Designing a minibinder against ribosome maturation factor RimM

The target is ribosome maturation factor RimM from a Bacillota bacterium.

Target sequence: MNYYRIGRIMKPHGIRGAFKVFVETDFPQRFKDDKVITLEHKGERKDFPLEDVKFLNGGVVVLKVTGIESPEEATLYKNASLVIPEEELFPLDEDMFYEHELIGCRVLDGEKEIGSLKEIFFNGGTDVYVVESSEGKEIMIPAVKAFIKEINTDERTICVELIEGMME

Starting binder: SFEPTPKEKRIIELRKITIRFFSELIKELKAEGESEKVILWLNAVSIPIQFMPEKKAIKELKRIAKLYPDSPAVKRLRKDIAEFEKQ

In silico complex, binder last:
């Protein structure tokens, strides 16, 4: 079975055994849905249940897992590889039920259809809706009331109010 | 601490360029009285850009830079990207 490195453990974070991860994957949002994290260290792999994820400035992700409960324990994994098996590179659709309710919705700015919701980026604070236009452009819209005016899952539409320049 | 690999050094460099650009641009725009909605947008998108693949991140940085052509932050960004791409 092939494993792929998606990050590296940097250092402990806080007093409960959380740790900072230098992210190396093209799909960092996977951490919002992952149930288990695999660390590879000194030639051995161990699985840990994932409890919490925070996306911080500087390209850093903070993970809290079950079974690493102190800064001392987290330090044992400094420079360990965060890895996934090949079959887990793309999570199954059933594990993303809430995203499936919103993904693919038509996004409207007033009467203008600007594209469809492709992805929701979770950043620990304000989420970002990534909308893909028919021309393949990606429009990043903060998921807050200043921009998101209505979500209608029955009609599969999301109404937004953009500012000038967001679509360029 | 552990020395980053060449790949990690390159990722770190682009993230530093991105962080500095948004920090400087937002500071400039706040001083000019820019709307809270624009500041909120720029703050929100600065983080997902840091997680993008290199080519996509640079494309997004250049797109935002076009909105503020006279900004000192944009002038610095263009210099930083040009130097970064030569490596």
């Amino acid at each position: 079975m092939n494993y792929y490195r998606i990050g590296r453990i940097m250092k402990p974070h806080g007093i409960r055994g959380a740790f900072k991860v230098f992210v190396e994957t093209d799909f960092p949002q996977r951490f919002k849905d992952d149930k288990v994290i695999t660390l590879e260290h000194k030639g051995e792999r161990k699985d840990f249940p994932l409890e919490d994820v925070k996306f911080l400035n500087g390209g850093v992700v903070v993970l809290k897992v079950t079974g690493i409960e102190s800064p001392e324990e987290a330090t044992l994994y400094k420079n360990a590889s965060l890895v996934i098996p090949e079959e887990e590179l793309f999570p199954l659709d059933e594990d993303m039920f809430y995203e499936h309710e919103l993904i693919g919705c038509r996004v409207l700015d007033g009467e203008k259809e600007i594209g469809s919701l492709k992805e929701i980026f979770f950043n620990g604070g304000t989420d970002v809706y990534v909308v893909e236009s028919s021309e393949g452009k990606e429009i990043m819209i903060p998921a807050v009331k200043a921009f998101i005016k209505e979500i209608n899952t029955d009609e599969r539409t999301i109404c937004v109010e953009l500012i000038e320049g967001m679509m360029e | 601490s552990f020395e980053p690999t060449p790949k990690e050094k390159r990722i770190i460099e682009l993230r530093k360029i991105t962080i500095r650009f948004f920090s400087e641009l937002i500071k400039e725009l706040k001083a000019e009285g820019e709307s809270e909605k624009v500041i909120l947008w720029l703050n929100a998108v600065s983080i997902p850009i840091q997680f993008m693949p290199e080519k996509k991140a640079i494309k997004e940085l250049k797109r935002i830079a076009k909105l503020y052509p006279d900004s000192p932050a944009v002038k610095r960004l263009r210099k930083d990207i040009a130097e970064f791409e030569k490596q």

All structures and effects described here come from computation, and none has been measured by experiment.

The first step is V38R, in the binder's second helix, where Val38 rests against the target's Ile163. The mutation is computed to be favorable and becomes the baseline. Arg38 keeps that contact and adds a hydrogen bond to the backbone of target Glu164, probably because its long chain can both cover a nonpolar surface and reach a polar group beyond it. The binder also shifts, and its Phe2 and Glu8 lose contacts.

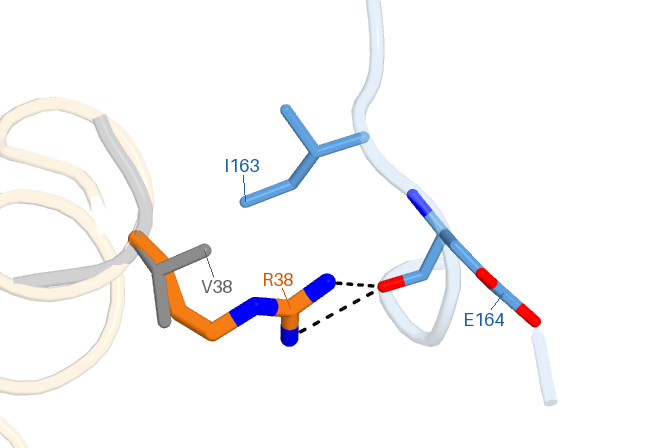
V38R beside target Ile163 and Glu164, with the old side chain in gray, the new one in orange and target residues in blue. These views use one predicted model apiece and draw its polar contacts as dashes; some don't hold up in repeat predictions, and the text doesn't count them.

Next comes E60H in the third helix, where Glu60 lies against target Met140. The modelled interaction gets stronger, and His60 is kept. The binder shifts again, and the histidine touches both Met140 and Glu138 of the target. Removing a negative charge near Glu138 may help, as may laying a ring against the methionine.

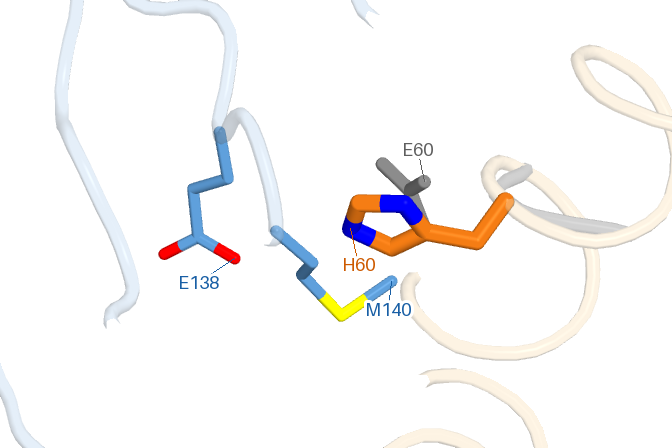
E60H with target Glu138 and Met140.

A44L enlarges a second-helix alanine that sits against target Pro142. This design is less likely to bind, by the model, so Ala44 stays. Leucine reaches target Thr126 as well, but binder Met52 loses touch with target Met140. The larger side chain may hold the helix away from the surface.

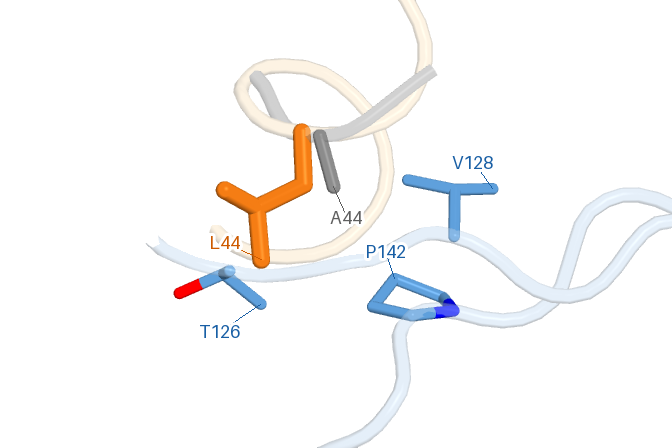
A44L with target Thr126, Val128 and Pro142.

R15M replaces a first-helix arginine that has no stable contact with the target in the baseline. The modelled interaction is essentially unchanged, and the mutation is not adopted. Methionine finds no lasting partner either, which presumably explains the indifference.

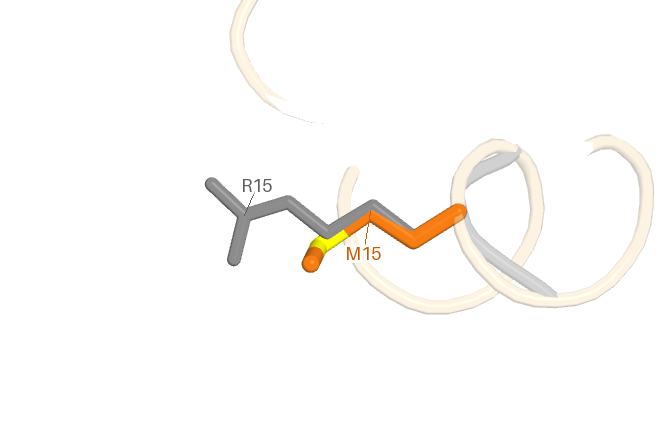
R15M, with no target residue near enough to be shown.

P48L alters the second-helix proline that nestles among target Phe121, Val128 and Met140. The mutation is computed to be strongly unfavorable and is dropped. Leucine retains Phe121 and Met140 but loses Val128, while binder Ile49 and His60 also give up contacts. This patch of target strands seems to need proline's compact shape, although its effect on the helix backbone may matter too.

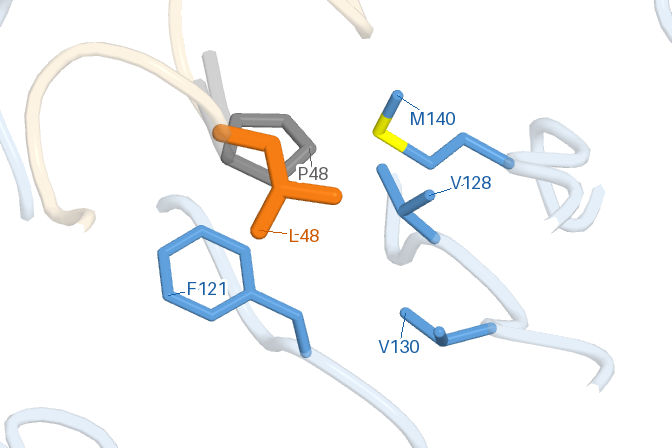
P48L with target Phe121, Val128, Val130 and Met140.

P4F acts on the binder's N-terminal loop, where Pro4 has no consistent target partner. The modelled interaction gets weaker, and the baseline stands. Phe4 meets target Phe22, and a few contacts appear elsewhere, so the contacts do not explain the loss.

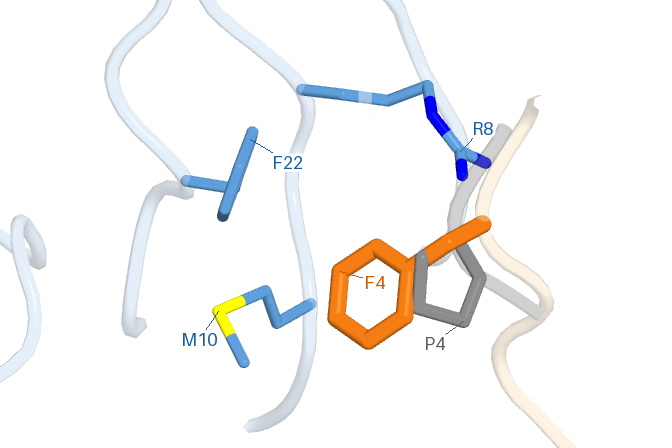
P4F with target Arg8, Met10 and Phe22.

W41Y changes the second-helix tryptophan that lies against target Pro142, Phe147, Ile163 and Met166 and hydrogen-bonds to the backbone of Met140. By the model, the variant is much less likely to bind, and Trp41 remains. Tyrosine touches the same nonpolar residues but lacks the hydrogen bond, and third-helix contacts with target Glu138 and Glu168 are lost. The indole probably supplies both the bulk this site needs and a well-placed NH donor.

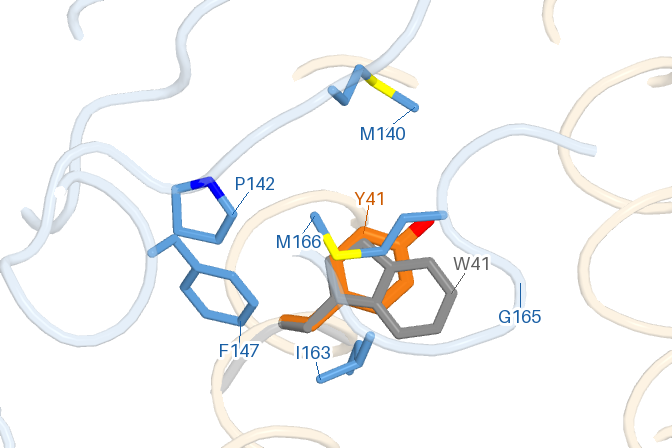
W41Y with target Met140, Pro142, Phe147, Ile163 and Met166.

In L67M, the residue replaced is a third-helix leucine touching target Gly165 and Glu168. The result is computed to be unfavorable and is set aside. The binder shifts, and methionine keeps only Gly165. A branched, less flexible side chain may sit better against this loop.

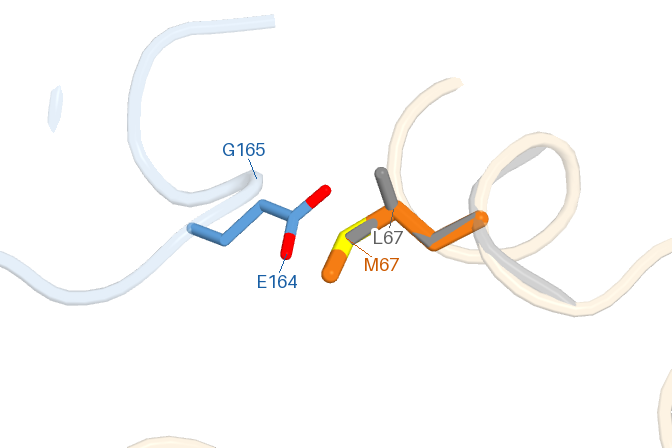
L67M with target Glu164 and Gly165.

The next step combines I47Y+F51R+R63H. In the baseline, Ile47 touches target Phe121 and Asn123, Phe51 touches Phe121, and Arg63 hydrogen-bonds to the backbones of target Glu138 and Glu168. The modelled interaction gets stronger, and all three mutations enter the baseline. Tyr47 rests on Asn123, Arg51 lies against Phe121, and His63 hydrogen-bonds to the backbone of target Gly165 while touching Glu168. Farther away, binder Glu36 gains target Leu89, and binder Lys37 trades a salt bridge with target Glu161 for one with Asp34. That rearrangement may contribute, but no single mutation can be credited.

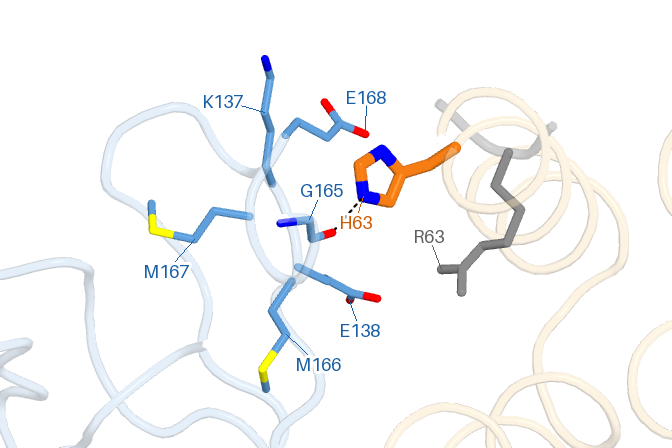
R63H with target Glu138, Gly165, Met166 and Glu168.

K37R follows at the start of the second helix, where Lys37 now forms salt bridges with target Asp34 and Glu88, touches Ala146 and sits near the like-charged Arg30. Although the charge is conserved, the mutation is computed to be unfavorable, and lysine stays. Arginine turns toward target Phe147 and Ile163 and hydrogen-bonds to the backbones of Ala146 and Glu161. These gains apparently do not repay the lost salt bridges, or the lost hydrogen bonds from binder Glu32 and Gly33 to target Gln29.

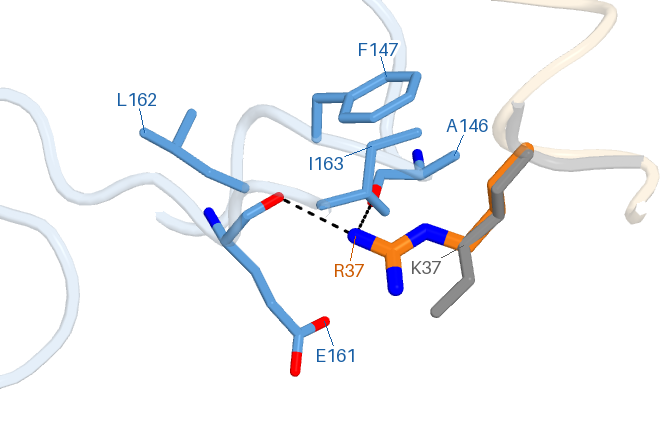
K37R with target Ala146, Phe147, Glu161 and Ile163.

E36Q neutralizes the neighboring glutamate, which lies against target Phe27 and Leu89. The design is about as likely to bind as before, by the model, and the baseline keeps Glu36. Glutamine makes the same contacts, suggesting that shape matters more than charge here.

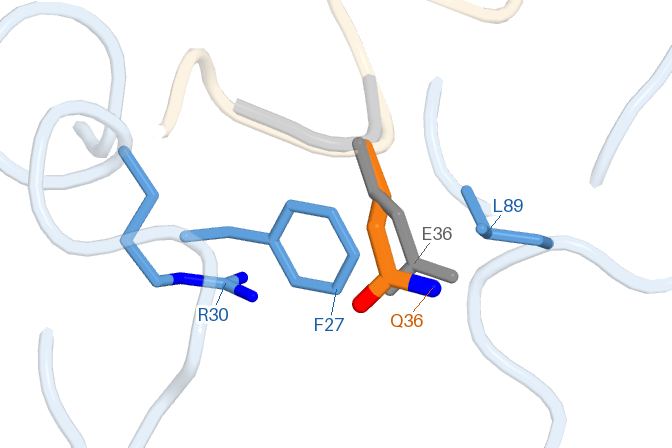
E36Q with target Phe27, Arg30 and Leu89.

E32S+S35D+W41V spans the turn between the first two helices and the tryptophan site. The backbone of Glu32 hydrogen-bonds to target Gln29, Ser35 touches target Arg30 and hydrogen-bonds to Asp33, and Trp41 holds its nonpolar site and its bond to Met140. The modelled interaction gets far weaker, and the set is discarded. The binder shifts, Ser32 and Asp35 have no stable contacts, and Val41 loses target Gly165 and the Met140 bond. Given W41Y, removing tryptophan is a likely cause, but Asp35 could also be repelled by target Asp33.

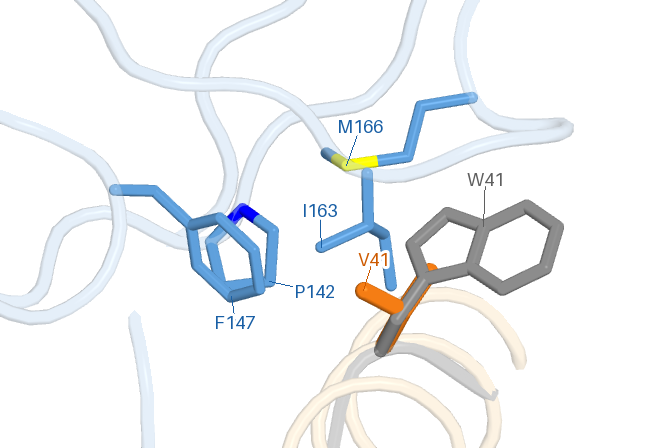
W41V with target Pro142, Phe147, Ile163 and Met166.

L40R puts a charge in place of the second-helix leucine that contacts target Leu89, Pro142 and Val144. It is computed to be highly unfavorable and is not kept. Arginine retains only Val144, and the binder's turn loses its hydrogen bonds to target Gln29. The nonpolar patch probably offers nothing to compensate a charged group.

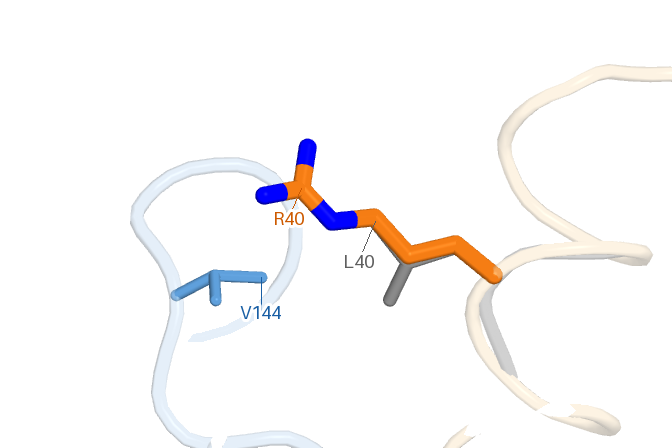
L40R with target Val144.

R38I+A44G+L67Q changes three interface residues. Arg38 by now has a salt bridge with target Asp33 in addition to its Ile163 and Glu164 contacts, Ala44 touches target Pro142, and Leu67 touches target Gly165. The model makes this variant far less likely to bind, so the baseline holds. Ile38 keeps only Ile163, Gly44 merely grazes target Val128 and Pro142, and Gln67 adds a hydrogen bond to the Gly165 backbone. Losing arginine's polar contacts may be costly, and glycine tends to destabilize helices, but the effects cannot be separated.

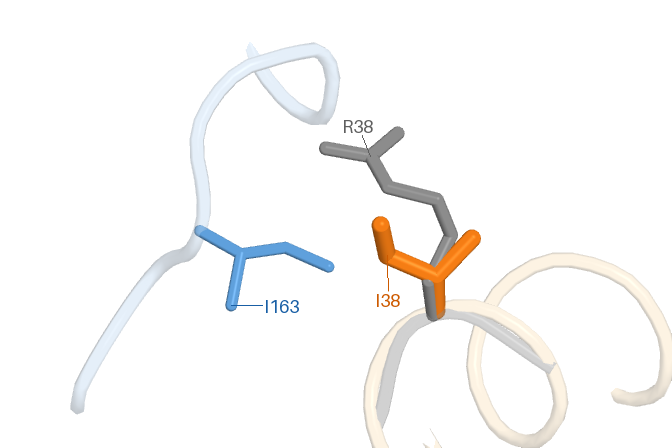
R38I with target Ile163.

R38A+A44R+Y47W again replaces Arg38 and Ala44, with the contacts just described, along with Tyr47, which rests on target Asn123. The combination is computed to be very unfavorable and is rejected. In a shifted pose, Ala38 hardly reaches target Ile163, Arg44 touches Thr126 and Pro142 and forms a salt bridge with Glu88, and Trp47 spreads over Phe121, Phe122 and Asn123. Those additions seem unable to offset the loss of Arg38 and of the turn's bonds to target Gln29.

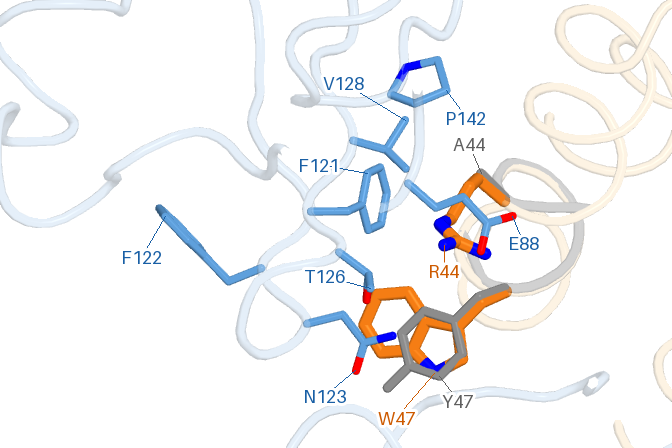
A44R and Y47W with target Glu88, Phe121, Phe122, Asn123, Thr126 and Pro142.

A44R is then tried alone, replacing the small side chain against target Pro142. The modelled interaction becomes much weaker, and alanine is retained. Arginine touches target Thr126 and Pro142 without a salt bridge, and the bonds to target Gln29 disappear again. This mutation alone therefore suffices for a large loss, and together with A44L it suggests that the site has little room.

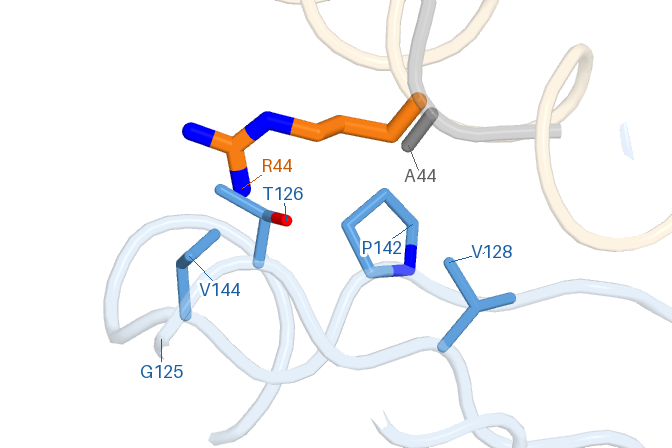
A44R with target Thr126, Val128, Pro142 and Val144.

E34L+E36L+L67F increases nonpolar surface. Glu34 sits near the like-charged target Asp33, Glu36 touches target Phe27 and Leu89, and Leu67 touches target Gly165. The design is much less likely to bind, by the model, and none of the mutations is carried forward. Leu34 only brushes Phe27, Leu36 keeps just Leu89, and Phe67 adds target Glu164. The turn once more loses target Gln29, which may outweigh any relief of charge repulsion, though the responsible mutation is unknown.

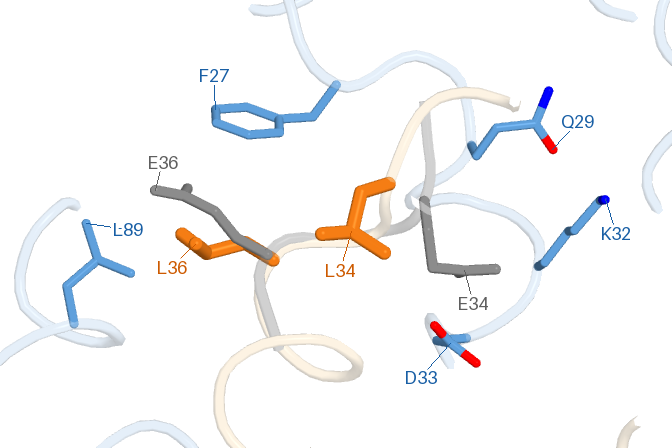
E34L and E36L with target Phe27, Gln29, Asp33 and Leu89.

K59Q replaces a third-helix lysine with no persistent target contact. It is computed to be neutral, and the baseline is unchanged. Glutamine only skims target Glu168, so the position appears peripheral.

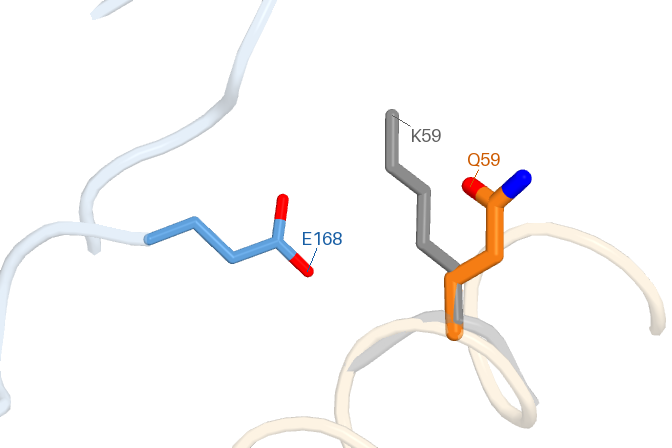
K59Q with target Glu168.

The best design carries V38R+E60H+I47Y+F51R+R63H. It has a confidently predicted interface and is far more likely to bind than the starting binder, by the model.

Final binder: SFEPTPKEKRIIELRKITIRFFSELIKELKAEGESEKRILWLNAVSYPIQRMPEKKAIKHLKHIAKLYPDSPAVKRLRKDIAEFEKQ

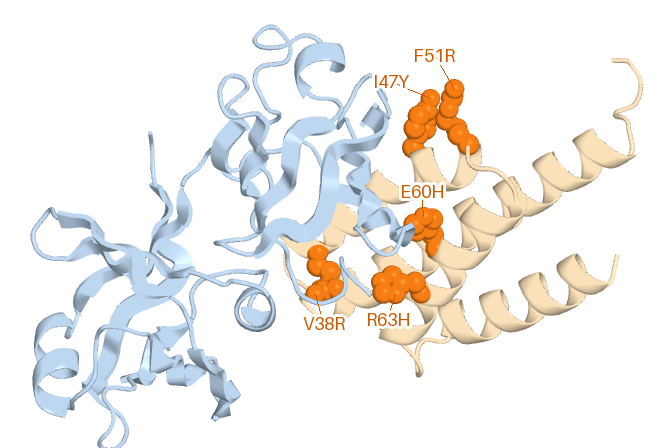
The final complex, with the target in pale blue, the binder in pale orange and the side chains that differ from the start as orange spheres.

The predictions favor a binder whose second helix fits closely against the target's nonpolar surface from Phe121 and Met140 to Pro142 and Phe147. That fit calls for Trp41 with its hydrogen bond to the target backbone, a nonpolar Leu40, a small Ala44 and a compact Pro48. Around this core they favor Arg38 reaching target Asp33 and Glu164, Lys37 pairing with target Asp34 and Glu88, His60 beside target Glu138, and leucine at binder position 67. Binder Tyr47, Arg51 and His63 are supported only as a group.

The predictions argue against enlarging binder positions 44 or 48, placing arginine at 40, or replacing Trp41. Changes that detach the binder's turn from target Gln29 also deserve caution, since that loss recurs among the weaker designs. Binder positions 15, 36 and 59 tolerate the single substitutions tried but gain nothing from them.